The target is prephenate dehydrogenase from Alteromonadaceae.

Target sequence: MNQVIDSLKQNLQLLYRKALDADARLDQLSAQGKGKFQQIFPAHAGFGTDNTRFSPYVAEVAEQVLQIEQAIDTPEPELIADTVKKMELLFSTLANFSASLKS

Starting binder: MSEEARELLAELADDDELMFRLFAIQYRTMLADGFSEEEALKVLRKVVRLKRRGPPRGGYAYYMRVLMRYRRRAREEAEEEAA

Modelled complex:
Amino acid sequence: MNQVIDSLKQNLQLLYRKALDADARLDQLSAQGKGKFQQIFPAHAGFGTDNTRFSPYVAEVAEQVLQIEQAIDTPEPELIADTVKKMELLFSTLANFSASLKS
Amino acid sequence: MSEEARELLAELADDDELMFRLFAIQYRTMLADGFSEEEALKVLRKVVRLKRRGPPRGGYAYYMRVLMRYRRRAREEAEEEAA
């Protein structure tokens, strides 16, 4: 379990860096009047927040990692799987966002 | 994803589904950062080679950190050559 938790934390650190960079880019576009304001994920994606920036979604994932770490007994496998799914969604969406800026 | 990439990631994860997905995130991140598939495979091969040769098995967190370090160095080297 400690190896899994540490791996989640390492991925979370990278995710935060990419989200901060993406949010800074969104702020620049908004300041130039060049952004559409859409939520990053639809409500059915499973996140408890909706936002036009990436960092709040990453913060939700970070809270889930903390819940996994603080579990007195074995964490629910479903919570761990959901956390990985959300990480996959965020990394994929950040990659697509970065690709869209190059055109 | 190529069959080679899938095999290397599965070996890093010891065939664990959860860890495979986490290592796969790192592989896909290399591609998103501009690595060709060949360049990304080169990084994966280095980490797997270390896992096969090294001291008694470290855990997933160790090889995840090594993967991130090798990716960072490869990206820094590419940026320095372009400068």
């Amino acid at each position: 379990m400690n190896q899994v938790i540490d791996s989640l934390k390492q991925n979370l650190q990278l995710l935060y860096r990419k989200a901060l960079d993406a949010d800074a880019r969104l702020d620049q576009l908004s300041a130039q009047g060049k952004g559409k304001f859409q939520q990053i994920f639809p409500a059915h994606a499973g996140f408890g927040t909706d936002n036009t920036r990436f960092s709040p979604y990453v913060a939700e994932v970070a809270e889930q990692v903390l819940q996994i770490e603080q579990a007195i007994d074995t964490p629910e496998p479903e919570l761990i799987a959901d956390t990985v799914k959300k990480m996959e969604l965020l990394f994929s969406t950040l990659a697509n966002f970065s690709a869209s800026l190059k055109s | 994803m190529s069959e080679e990439a899938r095999e290397l990631l599965a070996e890093l994860a010891d065939d664990d589904e959860l860890m495979f997905r986490l290592f796969a995130i790192q592989y896909r991140t290399m591609l998103a950062d501009g690595f060709s598939e060949e360049e990304a495979l080169k990084v994966l091969r280095k980490v797997v080679r270390l896992k096969r040769r090294g001291p008694p098995r470290g855990g997933y967190a160790y090889y995840m950190r090594v993967l991130m370090r090798y990716r960072r160095r490869a990206r820094e080297e590419a940026e320095e050559e372009a400068a």

Every structure and every effect on binding described here is a computed prediction, not a measurement.

## Position 18

Is predicted binding worse or better with isoleucine in place of the binder's Leu18? Better. Both side chains rest against the target's hydrophobic Ile80 and Val84, while binder Leu22 now reaches target Ser7. The different branching may seat the helix more snugly. This design becomes the template.

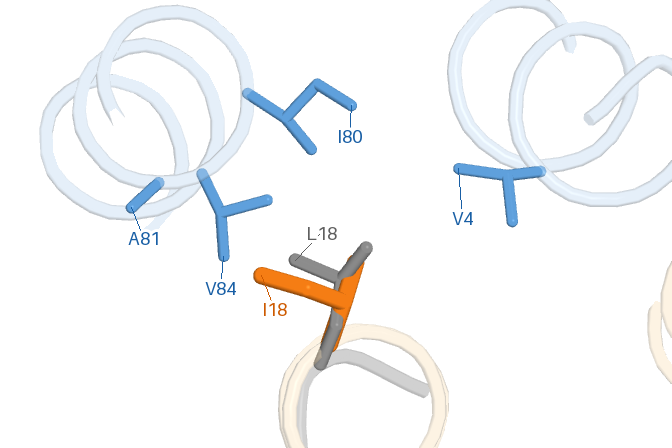
Isoleucine (orange) in place of Leu18 (gray), with target Val4, Ile80, Ala81 and Val84 (blue). Dashes in these pictures mark polar contacts in a single prediction; the discussion ignores those that don't recur across predictions.

## Position 19

Is leucine in place of binder Met19 a predicted improvement or a regression? A regression. The shorter side chain keeps target Val4 but loses Ser7, and the binder's loop gives up backbone hydrogen bonds to target Gln3 and Gln10. The template stays.

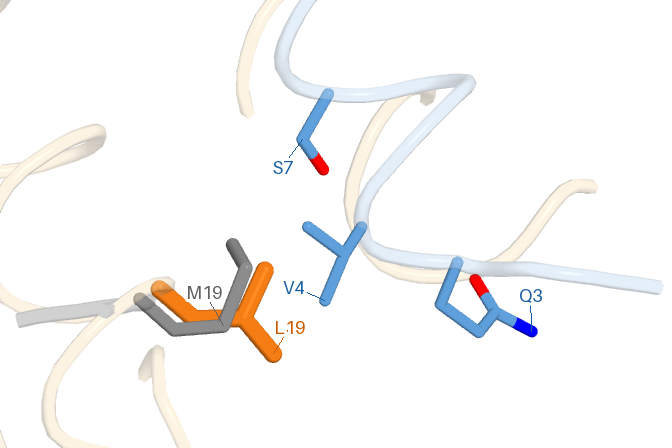
Leucine in place of Met19, with target Gln3, Val4 and Ser7.

## Position 68

Which is expected to bind more tightly, the template or a design with arginine in place of its Met68? Neither; they look equivalent. Arginine keeps the contact with target Gln10 and hydrogen-bonds to it and Gln13. It also approaches target Arg17, whose like charge may cancel the gain. Methionine stays.

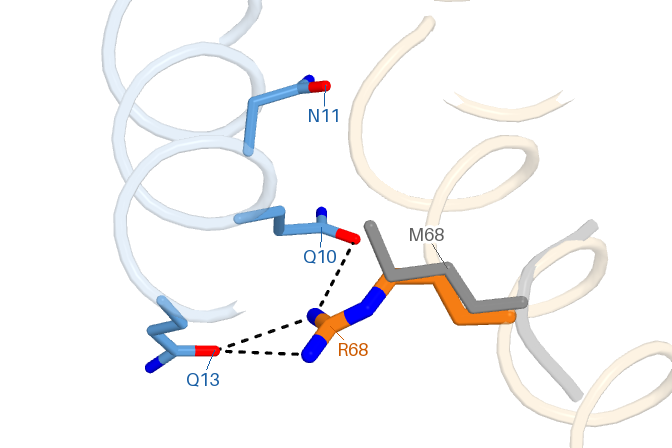
Arginine in place of Met68, with target Gln10, Asn11 and Gln13.

## Position 25

Which way does modelled binding move with tryptophan in place of binder Ile25? Sharply downward. Isoleucine nestles against target Met87, Glu88 and Phe91. With tryptophan the complex cannot be placed reliably, suggesting too little room for its rings. Isoleucine stays.

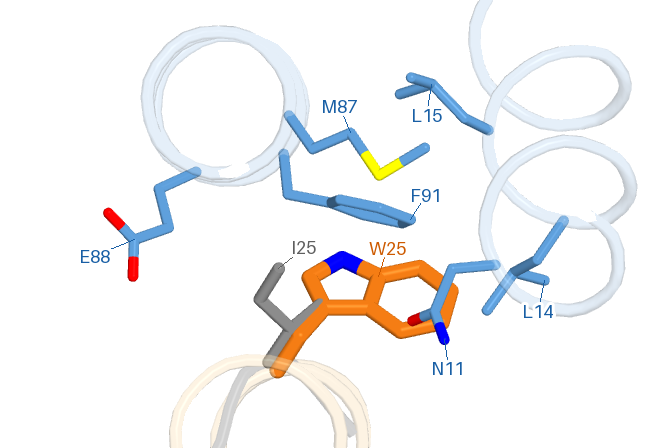
Tryptophan in place of Ile25, laid onto the template's pose, with target Asn11, Leu14, Met87 and Phe91.

## Positions 19 and 23

What's the verdict on leucine in place of binder Met19 together with tyrosine in place of Phe23? Favourable: predicted binding improves. Leu19 touches target Gln3 and Val4, and binder Ile18, Tyr62 and Met64 gain contacts with target Val4, Asp6 and Ser7, respectively. Since leucine alone did worse, tyrosine makes the difference in this pairing. Yet neither aromatic ring at 23 steadily touches the target, so the contacts do not say how. Both substitutions enter the template.

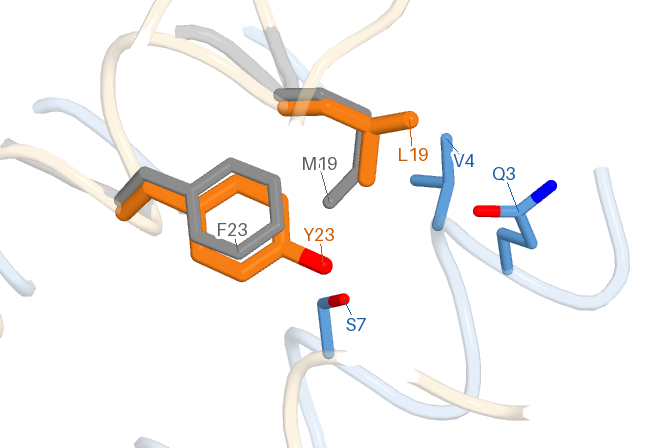
Leucine and tyrosine in place of Met19 and Phe23, with target Gln3, Val4 and Ser7.

## Position 65

Is computed binding worse or better with tyrosine in place of binder Arg65? Worse. Arginine lies against target Gln10 and forms a salt bridge with Asp6. Uncharged tyrosine keeps only Gln10, so the lost charge pairing is the likely cost. Arginine stays.

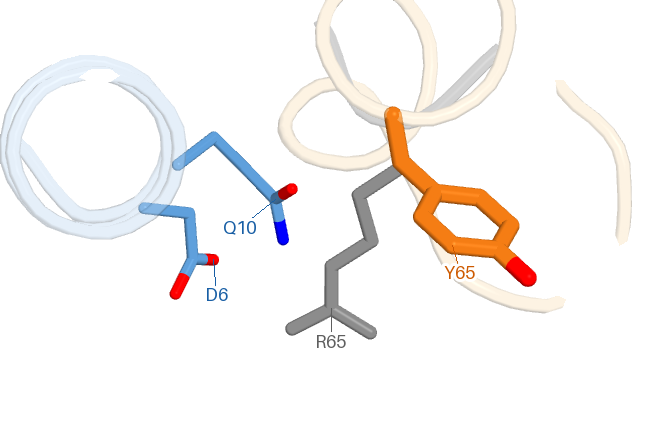
Tyrosine in place of Arg65, with target Asp6 and Gln10.

## Positions 22 and 28

With valine in place of binder Leu22 and glycine in place of Arg28, is the prediction an improvement or a regression? A large regression, with no dependable binding arrangement. Leucine spans target Ser7, Leu8 and Val84, whereas arginine only grazes Glu88. Valine may fall short, or glycine may loosen the helix; we cannot separate the two. Neither is kept.

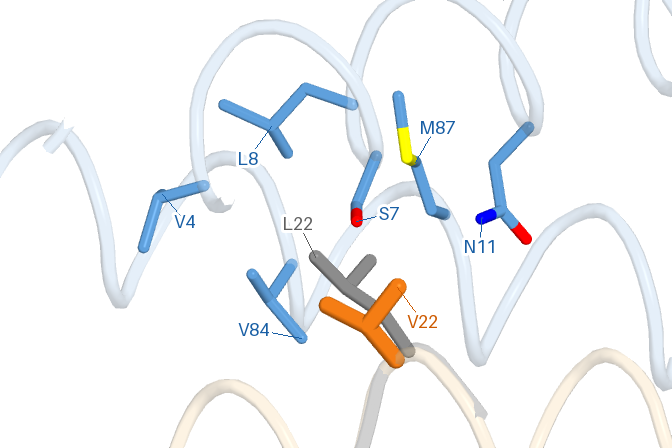
Valine in place of Leu22, laid onto the template's pose, with target Ser7, Leu8 and Val84.

## Positions 22 and 68

Put isoleucine in place of both Leu22 and Met68 in the binder: is this design or the template predicted to bind more tightly? The template, which stays. Ile22 still meets target Ser7, Leu8 and Val84, and Ile68 still meets Gln10. However, binder Ile18 loses target Val4 and Val84, hinting at a shifted helix, though either substitution could be responsible.

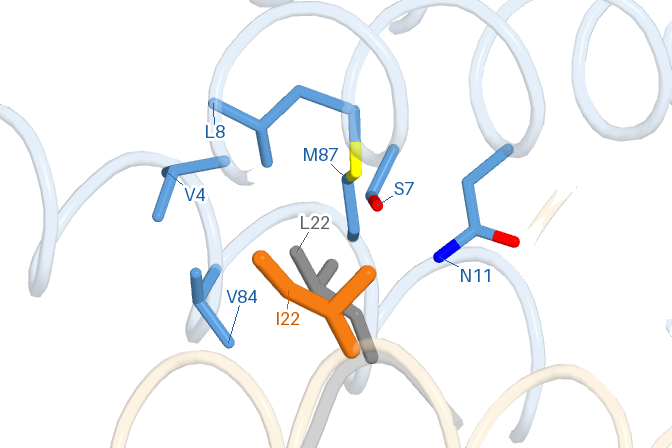
Isoleucine in place of Leu22, with target Ser7, Leu8, Asn11 and Val84.

## Position 68 again

Which way does predicted binding move with histidine in place of binder Met68? Downward. Histidine loses steady contact with target Gln10, and binder Tyr62 and Met64 slip from target Asp6 and Ser7. A long, flexible chain, like methionine or arginine, seems to suit this spot better than a ring. The template is unchanged.

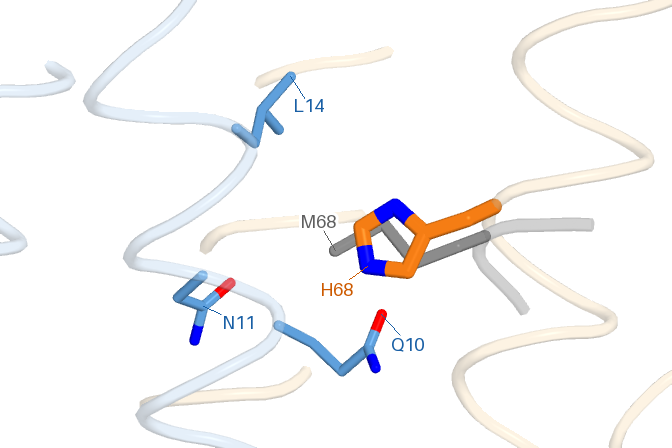
Histidine in place of Met68, with target Gln10, Asn11 and Leu14.

## Position 64

What's the verdict on arginine in place of binder Met64? Unfavourable, with much weaker predicted binding. Methionine lies across target Ser7 and Gln10; arginine only brushes Gln10, and binder Arg65 loses its salt bridge to target Asp6. A bulky charged group probably fits poorly where the helices meet. Methionine stays.

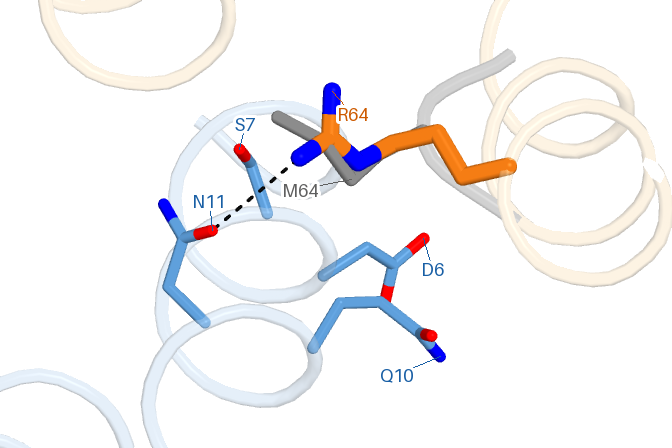
Arginine in place of Met64, with target Asp6, Ser7, Gln10 and Asn11.

## Positions 22 and 26

Is modelled binding worse or better with arginine in place of binder Leu22 and valine in place of Gln26? Far worse, and the binder's placement becomes uncertain. Arginine would bring charge against the target's hydrophobic Leu8 and Val84, while valine cannot make glutamine's hydrogen bond to target Asn11. Either could be costly, and neither is kept.

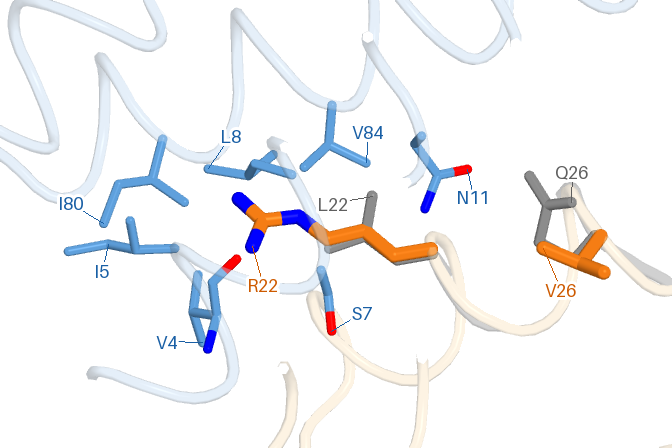
Arginine and valine in place of Leu22 and Gln26, laid onto the template's pose, with target Leu8, Asn11 and Val84.

## Positions 26 and 71

Do asparagine in place of binder Gln26 and isoleucine in place of Arg71 bring a predicted improvement or a regression? An improvement. The shorter amide keeps the hydrogen bond to target Asn11, while Ile71 gives up arginine's faint touch on Leu14. Binder Met68 now reaches both those target residues, and the backbone of binder Leu22 hydrogen-bonds to Asn11. The helices may sit closer, but neither substitution can be credited alone. Both join the template.

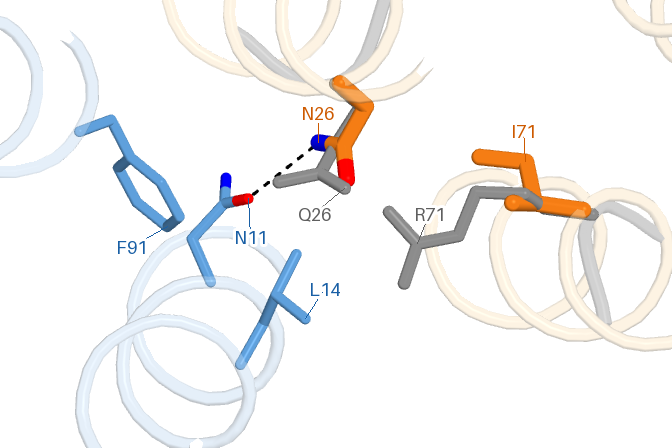
Asparagine and isoleucine in place of Gln26 and Arg71, with target Asn11, Leu14 and Phe91.

## Positions 57 and 65

Which should bind more tightly, the template or a design with lysine in place of its Arg57 and histidine in place of Arg65? The template is predicted to, and stays. Neither residue at 57 steadily meets the target. Histidine, shorter and mostly neutral, only skims target Asp6 and Gln10, making the lost salt bridge the likelier cause.

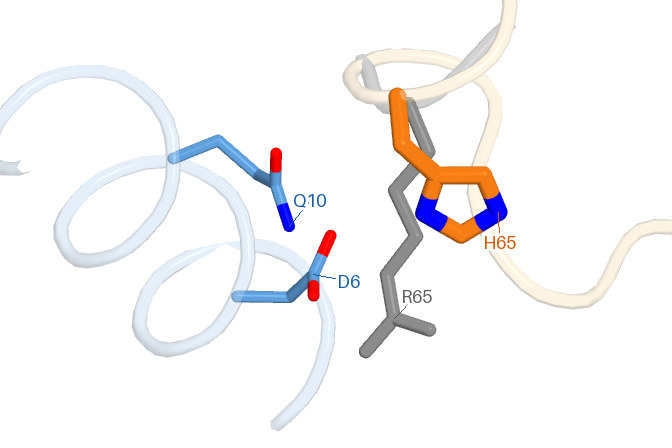
Histidine in place of Arg65, with target Asp6 and Gln10.

## Positions 65 and 72

Which way does computed binding move with histidine in place of binder Arg65 and threonine in place of Arg72? Steeply downward. The salt bridge goes, His65 ends up grazing target Leu14, and binder Met64 leaves target Ser7 and Gln10, suggesting a displaced helix. Position 72 has no steady contact either way, so the contacts leave its role unexplained. Both arginines stay.

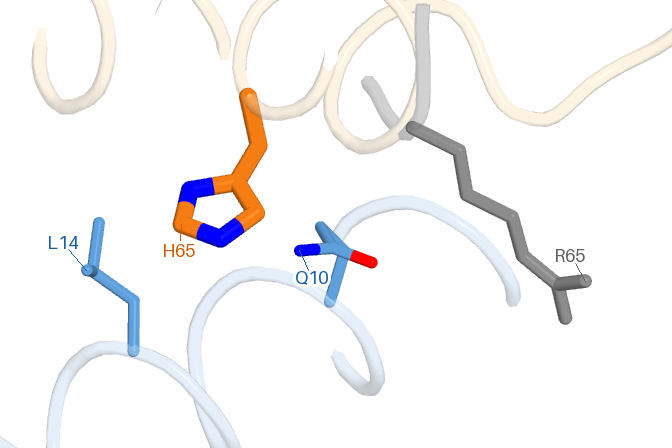
Histidine in place of Arg65, the template laid onto the new pose, with target Gln10 and Leu14.

## Positions 29 and 65

What's the verdict on valine in place of binder Thr29 with histidine in place of Arg65? Unfavourable: predicted binding weakens. Nonpolar valine settles against target Leu14 and Phe91, which threonine only skimmed, but histidine again forfeits the salt bridge to target Asp6. That loss may mask a benefit from valine, which is untested alone. The template stands.

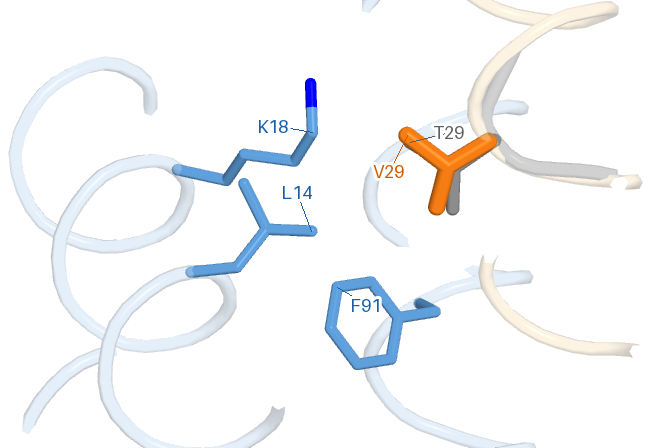
Valine in place of Thr29, with target Leu14, Lys18 and Phe91.

## Positions 58 and 62

Is predicted binding worse or better with glutamate in place of binder Gly58 and lysine in place of Tyr62? Much worse. Glutamate only just reaches target Gln3. Lysine, despite its complementary charge, loses tyrosine's contact with target Asp6, and binder Ile18 and Met64 lose contacts too. Removing either the flexible glycine or the ring may reshape this loop. Neither substitution is kept.

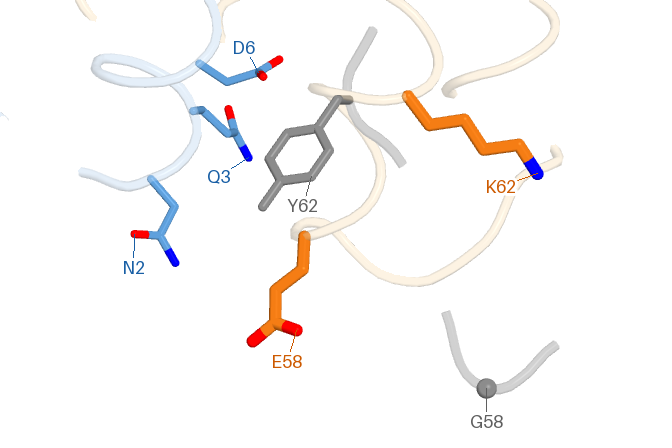
Glutamate and lysine in place of Gly58 and Tyr62, with target Asn2, Gln3 and Asp6.

## What the target asks of a binder

The best design carries Ile18, Leu19, Tyr23, Asn26 and Ile71. It is predicted to bind far better than the starting binder, with a confidently modelled interface.

Final binder: MSEEARELLAELADDDEILFRLYAINYRTMLADGFSEEEALKVLRKVVRLKRRGPPRGGYAYYMRVLMRYIRRAREEAEEEAA

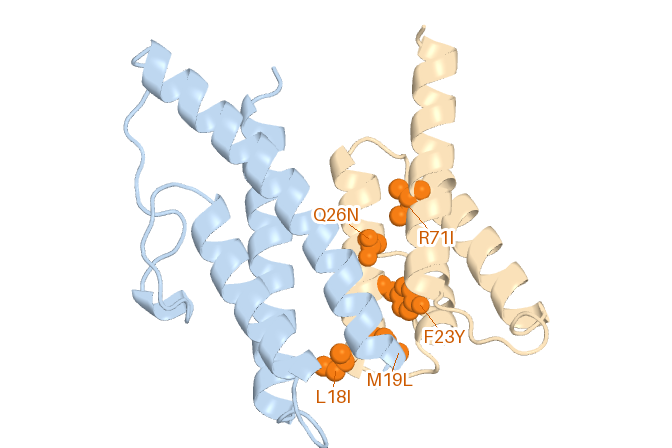
The final complex, with the target pale blue, the binder pale orange and the substituted side chains as orange spheres.

The predictions favour medium-sized hydrophobic side chains along the binder's second helix: Ile18, Leu22 and Ile25 cover target Val4, Leu8, Ile80, Val84, Met87 and Phe91. Leu19 is favoured only alongside Tyr23. An amide at binder position 26 hydrogen-bonds to target Asn11, and binder Arg21 and Asp33, never varied, pair with target Glu88 and Lys18.

In the binder's loop and fourth helix, they favour keeping Tyr62 and Arg65 against target Asp6, with flexible methionines at 64 and 68 along target Gln10; arginine is tolerated at 68.

They argue against tryptophan at binder position 25, arginine at 64, histidine at 68 and giving up Arg65's salt bridge. Replacing Leu22 or Tyr62 also looks risky, though each was changed only alongside another residue.